Target, a Rieske domain-containing protein from Streptomyces: MTHPVDSAVAPSAQVPSVTLKLDDIPERTPHPVTIGRRALLLFRYGDWVYATAARCTHQGVELADGELSGSLLRCPWHGVKFDIRTGARVNQPNCRDLRTFRTEVEDDQVTVYDQAISAPKGATS

Starting binder, a 125-residue nanobody (VHH): EVQLVESGGGLVQPGGSLRLSCAASGVTSSDYIMGWFRQAPGKGREFVATHTNRGGKERTNYADSVKGRFTISRDNAGNSVYLQMNSLRAEDTAVYYCLFLEVEGYDNPDFTEYWGQGTQVTVSS

Co-folded model of the target and the binder:
């Protein structure tokens, strides 16, 4: 369990970020966003939002048109699947994991940080 | 293990109303999303409405196609969620599936997804 400690949120002044209205993010649909020059995808599940890199690690294909089933995002060109919660690649042994990024949802706003996070342990087998 | 019991589907004339119910049992998390998706013949499963509880704060979310006609609500006593469907149209005809998404963790949490068996709503004159 990740705990929100006293300093973890404060670095937002030093970390590039973007803030959106939660209502502008469609439910369970890849939603492109940029922070400076970094392209990301957002995935909304009610009041929770996950963020990943926008391009597949296999050959750099845009993931925005990928098929999302549960937490698994399928790359449209090569069928590589990623768990958008952790970035873990599921079905292609020679691809790197997809980077995930910190988000915060407060009231009706989502802040996405250009701050990569470690994949949570305990993804189901 | 979360179990979902759906009810309330049926046949109704255009302009009519139905109320769907979904009861969840076996819940172990205080953070969750409950709601409804639907699937019409020949189409994919479509988001309808959700009720989210995150840290005691509650929020509802609706697909644009149902805003103003459908209302999601919650019964505190039984971990039940309801979908009041008014001004029904032929295009609302579908199998309606209850979703329960149990959320654990704080920042970038895990979730477990449970689906009901579905209940048929048919809008026909």
């Amino acid at each position: 369990m990740t705990h929100p400690v006293d300093s973890a949120v404060a670095p937002s002044a030093q970390v590039p970020s973007v803030t959106l209205k939660l209502d502008d993010i469609p439910e369970r649909t890849p939603h492109p966003v940029t922070i400076g020059r970094r392209a990301l995808l957002l995935f909304r599940y009610g009041d929770w939002v996950y963020a990943t890199a926008a391009r597949c690690t296999h050959q750099g294909v845009e993931l925005a048109d990928g098929e999302l089933s549960g937490s698994l995002l399928r790359c449209p060109w090569h069928g590589v699947k990623f768990d958008i919660r952790t970035g873990a690649r599921v079905n292609q042994p020679n691809c790197r994991d997809l980077r995930t990024f910190r988000t915060e949802v407060e009231d009706d706003q989502v802040t996405v940080y250009d701050q990569a996070i470690s994949a949570p342990k305990g993804a189901t087998s | 293990e979360v179990q979902l019991v759906e009810s309330g589907g049926g046949l109704v004339q255009p302009g009519g109303s139905l109320r769907l119910s979904c009861a969840a049992s076996g819940v172990t998390s205080s953070d969750y999303i409950m709601g409804w998706f639907r699937q019409a013949p020949g189409k994919g499963r479509e988001f309808v409405a959700t009720h989210t509880n995150r840290g005691g704060k509650e929020r509802t979310n609706y697909a644009d196609s149902v805003k103003g006609r459908f209302t999601i609500s919650r019964d505190n006593a039984g971990n039940s969620v309801y979908l009041q469907m008014n001004s029904l149209r032929a295009e609302d005809t579908a199998v309606y599936y209850c979703l329960f998404l149990e959320v654990e963790g704080y920042d970038n949490p895990d979730f477990t997804e449970y689906w009901g068996q579905g209940t048929q709503v048919t809008v026909s004159s």

The site on the target comprised a short helix and the loop after it (L22 to T29), the strands and turn from R44 to Y50, the stretch L68 to S71, and the loop residues R85, T86, D107 and D108. Numbering is sequential along each chain and follows no antibody scheme.

Nothing was measured in the laboratory: all structures and binding effects are computational predictions. Each candidate carried one or more swaps in the binder and was compared with the parent sequence, the best design up to that point. The starting binder had no reliable placement on the target.

## Candidate 1: T50V/P109S

The binder's T50 in CDR2 became valine, and P109 in CDR3 became serine. With the parent's position unresolved, neither had assignable contacts. The candidate ranked lower and was dropped. It too lacked a dependable pose, so contacts could not explain the result, and neither swap could be blamed individually.

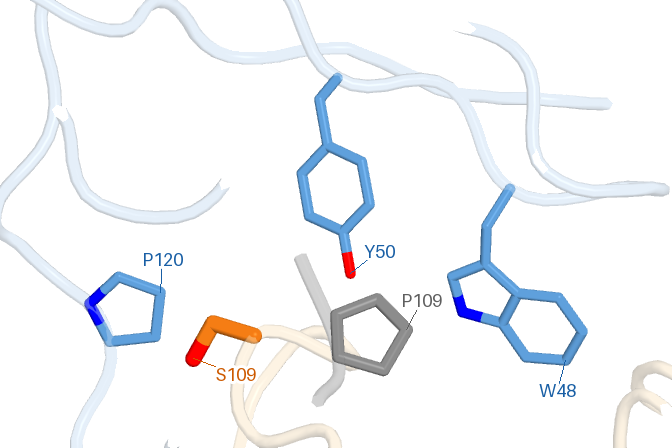
P109S near target W48, Y50 and P120, with the old side chain in gray, the new one in orange and target residues in blue. These views use one predicted model apiece and draw its polar contacts as dashes; the description keeps to bonds found in a majority of the models.

## Candidate 2: N53E

N53 in CDR2, also without a known partner, was replaced by negatively charged glutamate. The swap was predicted to be helpful, and this candidate became the parent sequence. The binder could now be placed on the target, but E53 only grazed target W48, too little to account for the gain.

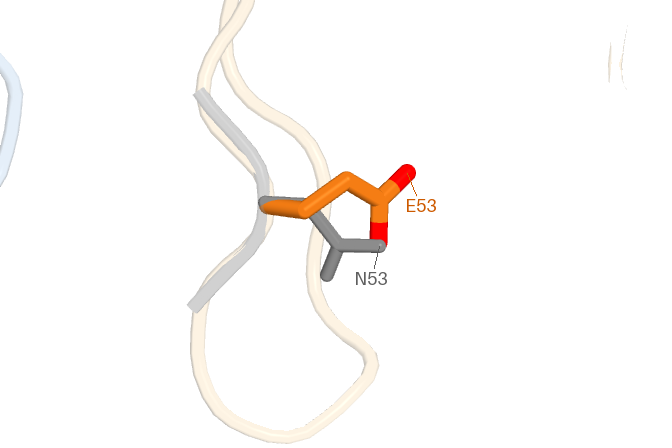
Close-up of N53E, with no target residue near enough to be drawn.

## Candidate 3: R54I

R54 in CDR2, which hydrogen-bonded to the backbone of target D47 and lay against target W48, became isoleucine. The modelled interface improved greatly, and the swap was carried forward.

I54 still rested on W48, but the binder shifted. Its I33 now packed against target E27, its F47 met target P26, and its T50 formed a hydrogen bond to E27. Binder D31 and I33 left W48, and binder T52 left D47. A compact hydrophobic side chain may have suited the tryptophan ring better than a long charged one, letting the binder settle against the loop carrying P26 and E27.

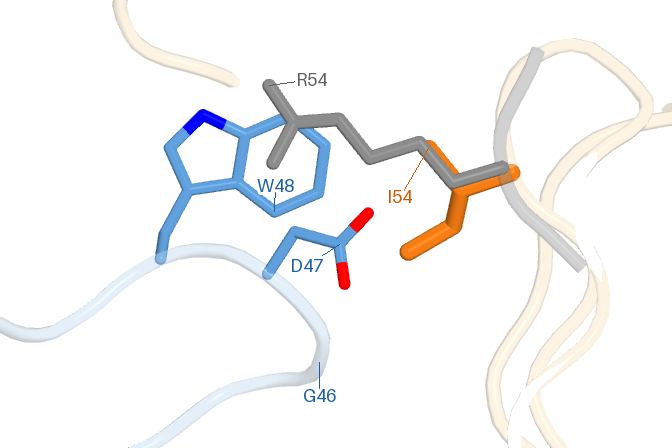
R54I beside target G46, D47 and W48, with the two binders superimposed.

## Candidate 4: L101R

Arginine replaced L101, a CDR3 residue that packed against target Y45. This was expected to hurt severely, and the parent was kept. The binder no longer had a credible position. The likely reason was that a long, charged side chain fitted poorly where leucine had offered a nonpolar surface to the tyrosine ring.

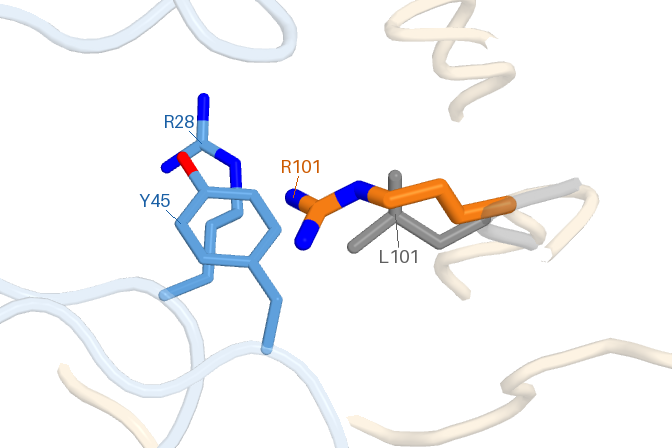
L101R superimposed on the parent, near target R28 and Y45.

## Candidate 5: F111T

F111 in CDR3 sat against the target's aromatic cluster of Y45, W48 and Y50, and was changed to threonine. The candidate ranked far lower and was discarded. No trustworthy pose remained. Small and partly polar, threonine probably could not cover the surface that the phenyl ring had occupied.

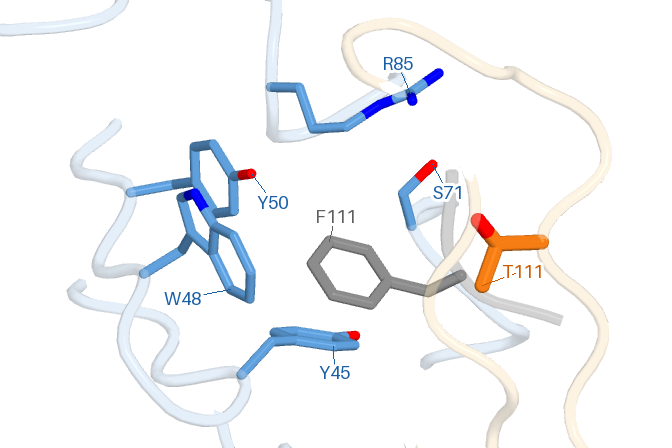
F111T superimposed on the parent, among target Y45, W48, Y50, S71 and R85.

## Candidate 6: F111K

The same phenylalanine, with its contacts to target Y45, W48 and Y50, became lysine. The swap was predicted to be very harmful and was not retained. The binder's placement again became uncertain. Lysine can interact favorably with aromatic rings, but here its flexible chain and charged tip apparently could not replace a flat hydrophobic face.

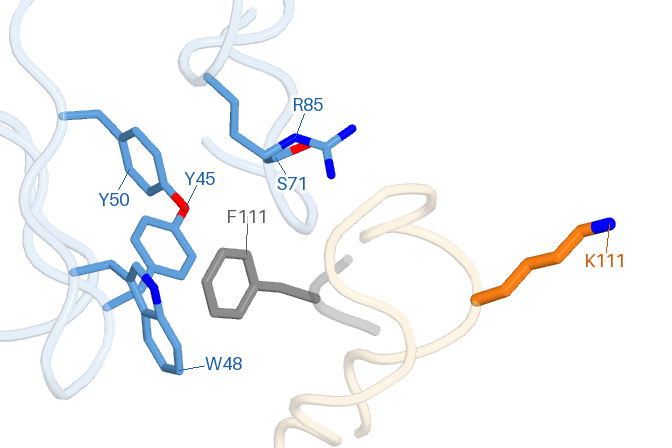
F111K superimposed on the parent, with target Y45, W48, Y50, S71 and R85.

## Candidate 7: F111D

Aspartate was next placed at F111, facing the same target aromatics. The modelled interface deteriorated sharply, leaving the parent unchanged. This candidate also had no well-defined pose. A short carboxylate offers little packing surface and is costly to shield from water, which plausibly explained the loss.

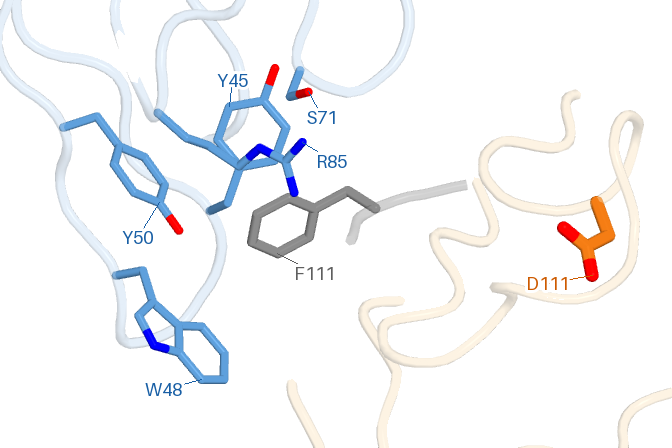
F111D superimposed on the parent, surrounded by target Y45, W48, Y50, S71 and R85.

## Candidate 8: Y106T/N108L

In CDR3, Y106 became threonine and N108 became leucine. The tyrosine had only brushed target W48, and the asparagine had made marginal contact with target R85. The pair was expected to help, and the candidate became the parent sequence.

The backbone of T106 hydrogen-bonded to W48. L108 made a backbone hydrogen bond to R85 and packed against target R85 and T86. Because these bonds used the binder's main chain, the swaps may have let the loop lie more snugly, with leucine adding nonpolar contact. Neither was tried alone, so the credit belonged to the pair.

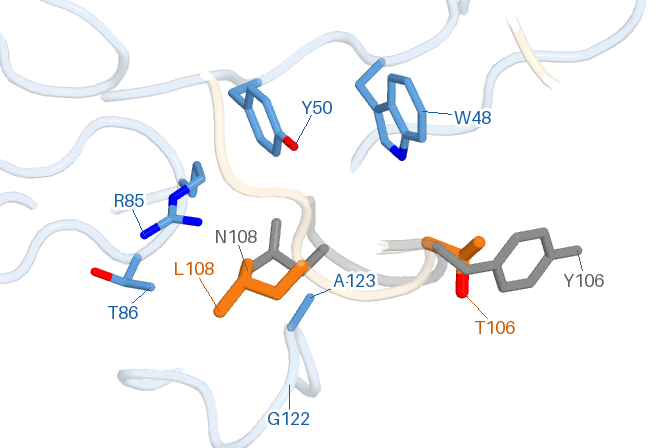
Y106T/N108L with target W48, Y50, R85, T86, G122 and A123.

## Candidate 9: T52S/E113D

T52 in CDR2, lightly touching target E27 and G46, became serine, and E113 in CDR3 became aspartate. E113 had formed a salt bridge with target R28, packed against S69 and G70, and hydrogen-bonded to the G70 backbone. The candidate ranked about level with the parent, which was retained.

S52 had no persistent partner. D113 kept the salt bridge and hydrogen bond while packing against R28 and S69. Binder F111 gained contact with G70, and binder W115 lost contact with R28. Preserving the acidic group probably preserved what mattered most.

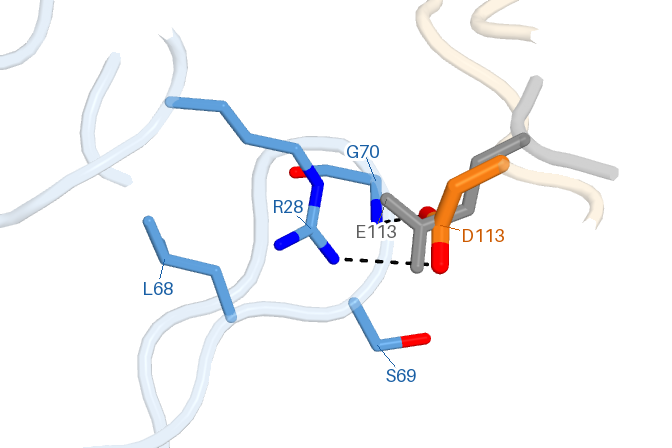
E113D beside target R28, L68, S69 and G70.

## Candidate 10: T52S

T52S was tried alone, removing a methyl group from the residue that skimmed target E27 and G46. It was predicted to be harmless but brought no advantage, and was not adopted. S52 faintly touched G46, and binder I54 gained contact with target D47. The methyl group thus seemed to contribute little.

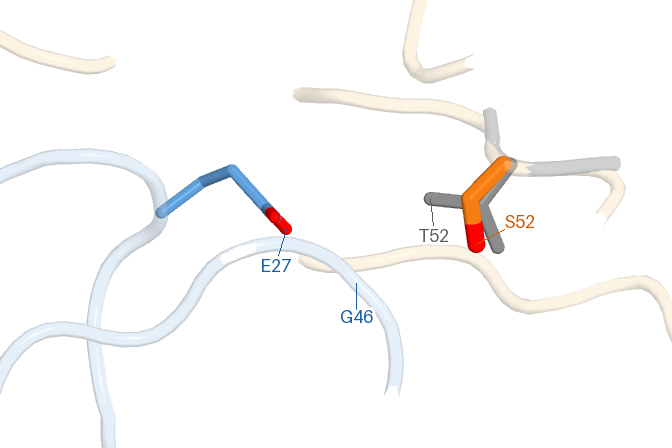
T52S near target E27 and G46.

## Candidate 11: F111V

Valine replaced F111 and its packing against target Y45, W48 and Y50. The candidate ranked lower, so phenylalanine stayed. The binder still had a defined pose, but V111 reached only Y45, and binder L108 lost contact with target T86. Valine resembles threonine in shape yet cost less, suggesting that nonpolar character kept the binder in place while a larger side chain was needed to span the cluster.

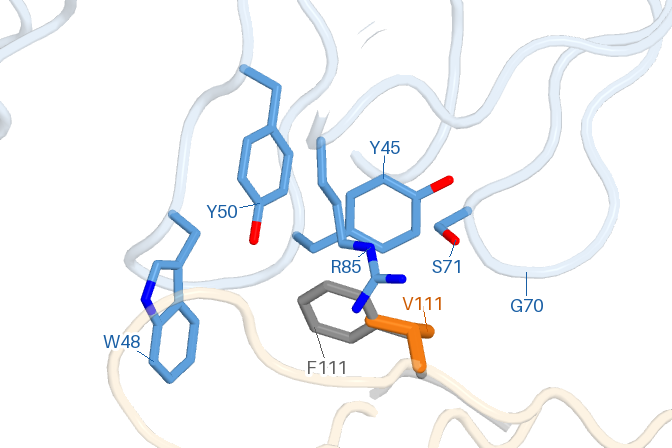
F111V among target Y45, W48, Y50, G70, S71 and R85.

## Candidate 12: D31S

D31 in CDR1, which had no lasting contact with the target in the parent, became serine. The modelled interface was essentially unchanged, and the parent stood. S31 was similarly unengaged, consistent with a position outside the interface. Elsewhere, binder D64 no longer lay near the like-charged target D24, with no evident benefit.

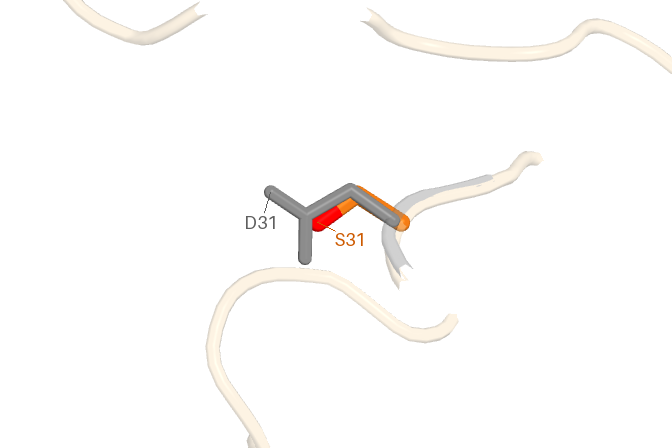
Close-up of D31S, with no target residue within drawing range.

## Candidate 13: I33L

I33 in CDR1 packed against target E27, Y45 and G46, and was exchanged for its isomer leucine. The swap was predicted to be strongly harmful and was rejected. The binder could no longer be placed reliably. Since size and hydrophobicity were conserved, the fit probably depended on shape: isoleucine branches next to the backbone, leucine one carbon farther out.

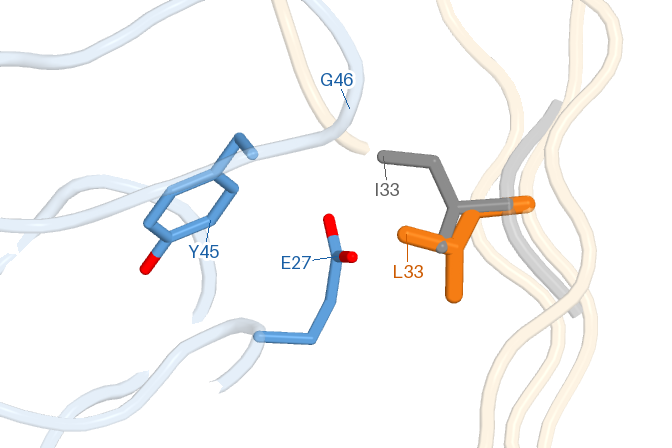
I33L superimposed on the parent, beside target E27, Y45 and G46.

## Candidate 14: I33P

Proline took the place of the same isoleucine, opposite target E27, Y45 and G46. This candidate ranked far below the parent and was set aside. Its pose was likewise unresolved. Proline lacks isoleucine's branched shape, and it may also have distorted the backbone by restricting rotation and removing an amide hydrogen.

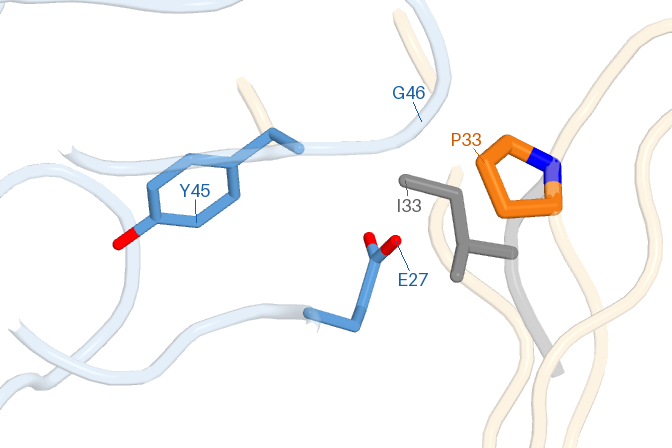
I33P with target E27, Y45 and G46.

## Candidate 15: D110I/E113D

In CDR3, D110, salt-bridged to target R85, became isoleucine. E113, which engaged target R28, S69 and G70, again became aspartate. Together the swaps were predicted to be harmless, with no clear gain, and the parent was kept.

I110 made only glancing contact with R85, while D113 retained the R28 salt bridge, the S69 packing and the hydrogen bond to the G70 backbone. Binder N61 gained a hydrogen bond to target R44, and binder F111 reached G70. Binder R59 lost its hydrogen bond to the target D107 backbone, and binder W115 left R28. The R85 salt bridge appeared dispensable, although these other changes may have offset its loss.

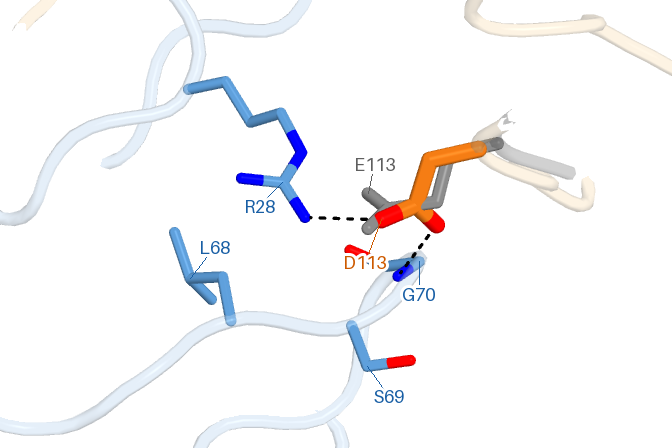
E113D with target R28, L68, S69 and G70.

## The resulting design

The best design overall was candidate 8, carrying N53E/R54I/Y106T/N108L. It ranked far higher than the starting binder, and its interface was predicted with confidence.

Final sequence: EVQLVESGGGLVQPGGSLRLSCAASGVTSSDYIMGWFRQAPGKGREFVATHTEIGGKERTNYADSVKGRFTISRDNAGNSVYLQMNSLRAEDTAVYYCLFLEVEGTDLPDFTEYWGQGTQVTVSS

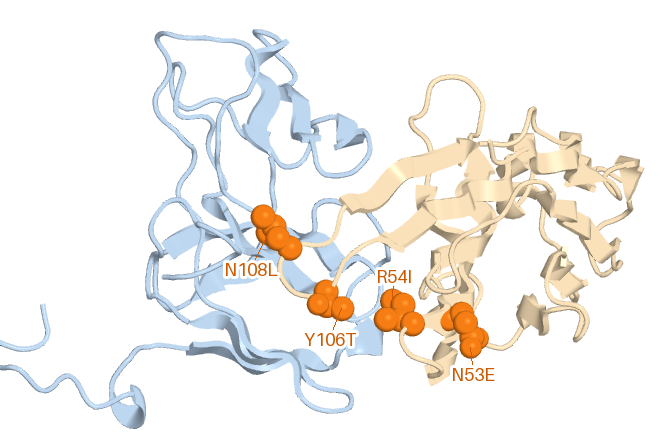
The whole final complex, with the target in pale blue, the binder in pale orange and side chains that differ from the start as orange spheres.

## What the predictions favored

The predictions favored hydrophobic cover for the target's Y45, W48 and Y50. Binder position 111 did best with a large aromatic ring spanning them, position 101 with leucine against Y45, and position 54 with isoleucine against G46 and W48. Position 33 called for isoleucine's particular shape against E27, Y45 and G46. The T106/L108 pair was favored for a CDR3 whose backbone bonded to target W48 and R85, while E53 helped for reasons the contacts left unclear.

Around this core, an acid at binder position 113 paired with target R28, and either glutamate or aspartate appeared adequate. Further modelled support came from the binder's T50 hydrogen-bonding to target E27, its R59 forming salt bridges with target D47 and D108, and its framework residues F37, F47 and W115 packing against target P26 to R28, though none was tested in isolation. Binder positions 31 and 52 tolerated serine, and position 110 accepted isoleucine alongside E113D.

The predictions argued against arginine at binder positions 54 and 101, against small, polar or charged residues at 111, and against reshaping position 33, even with a swap as conservative as leucine.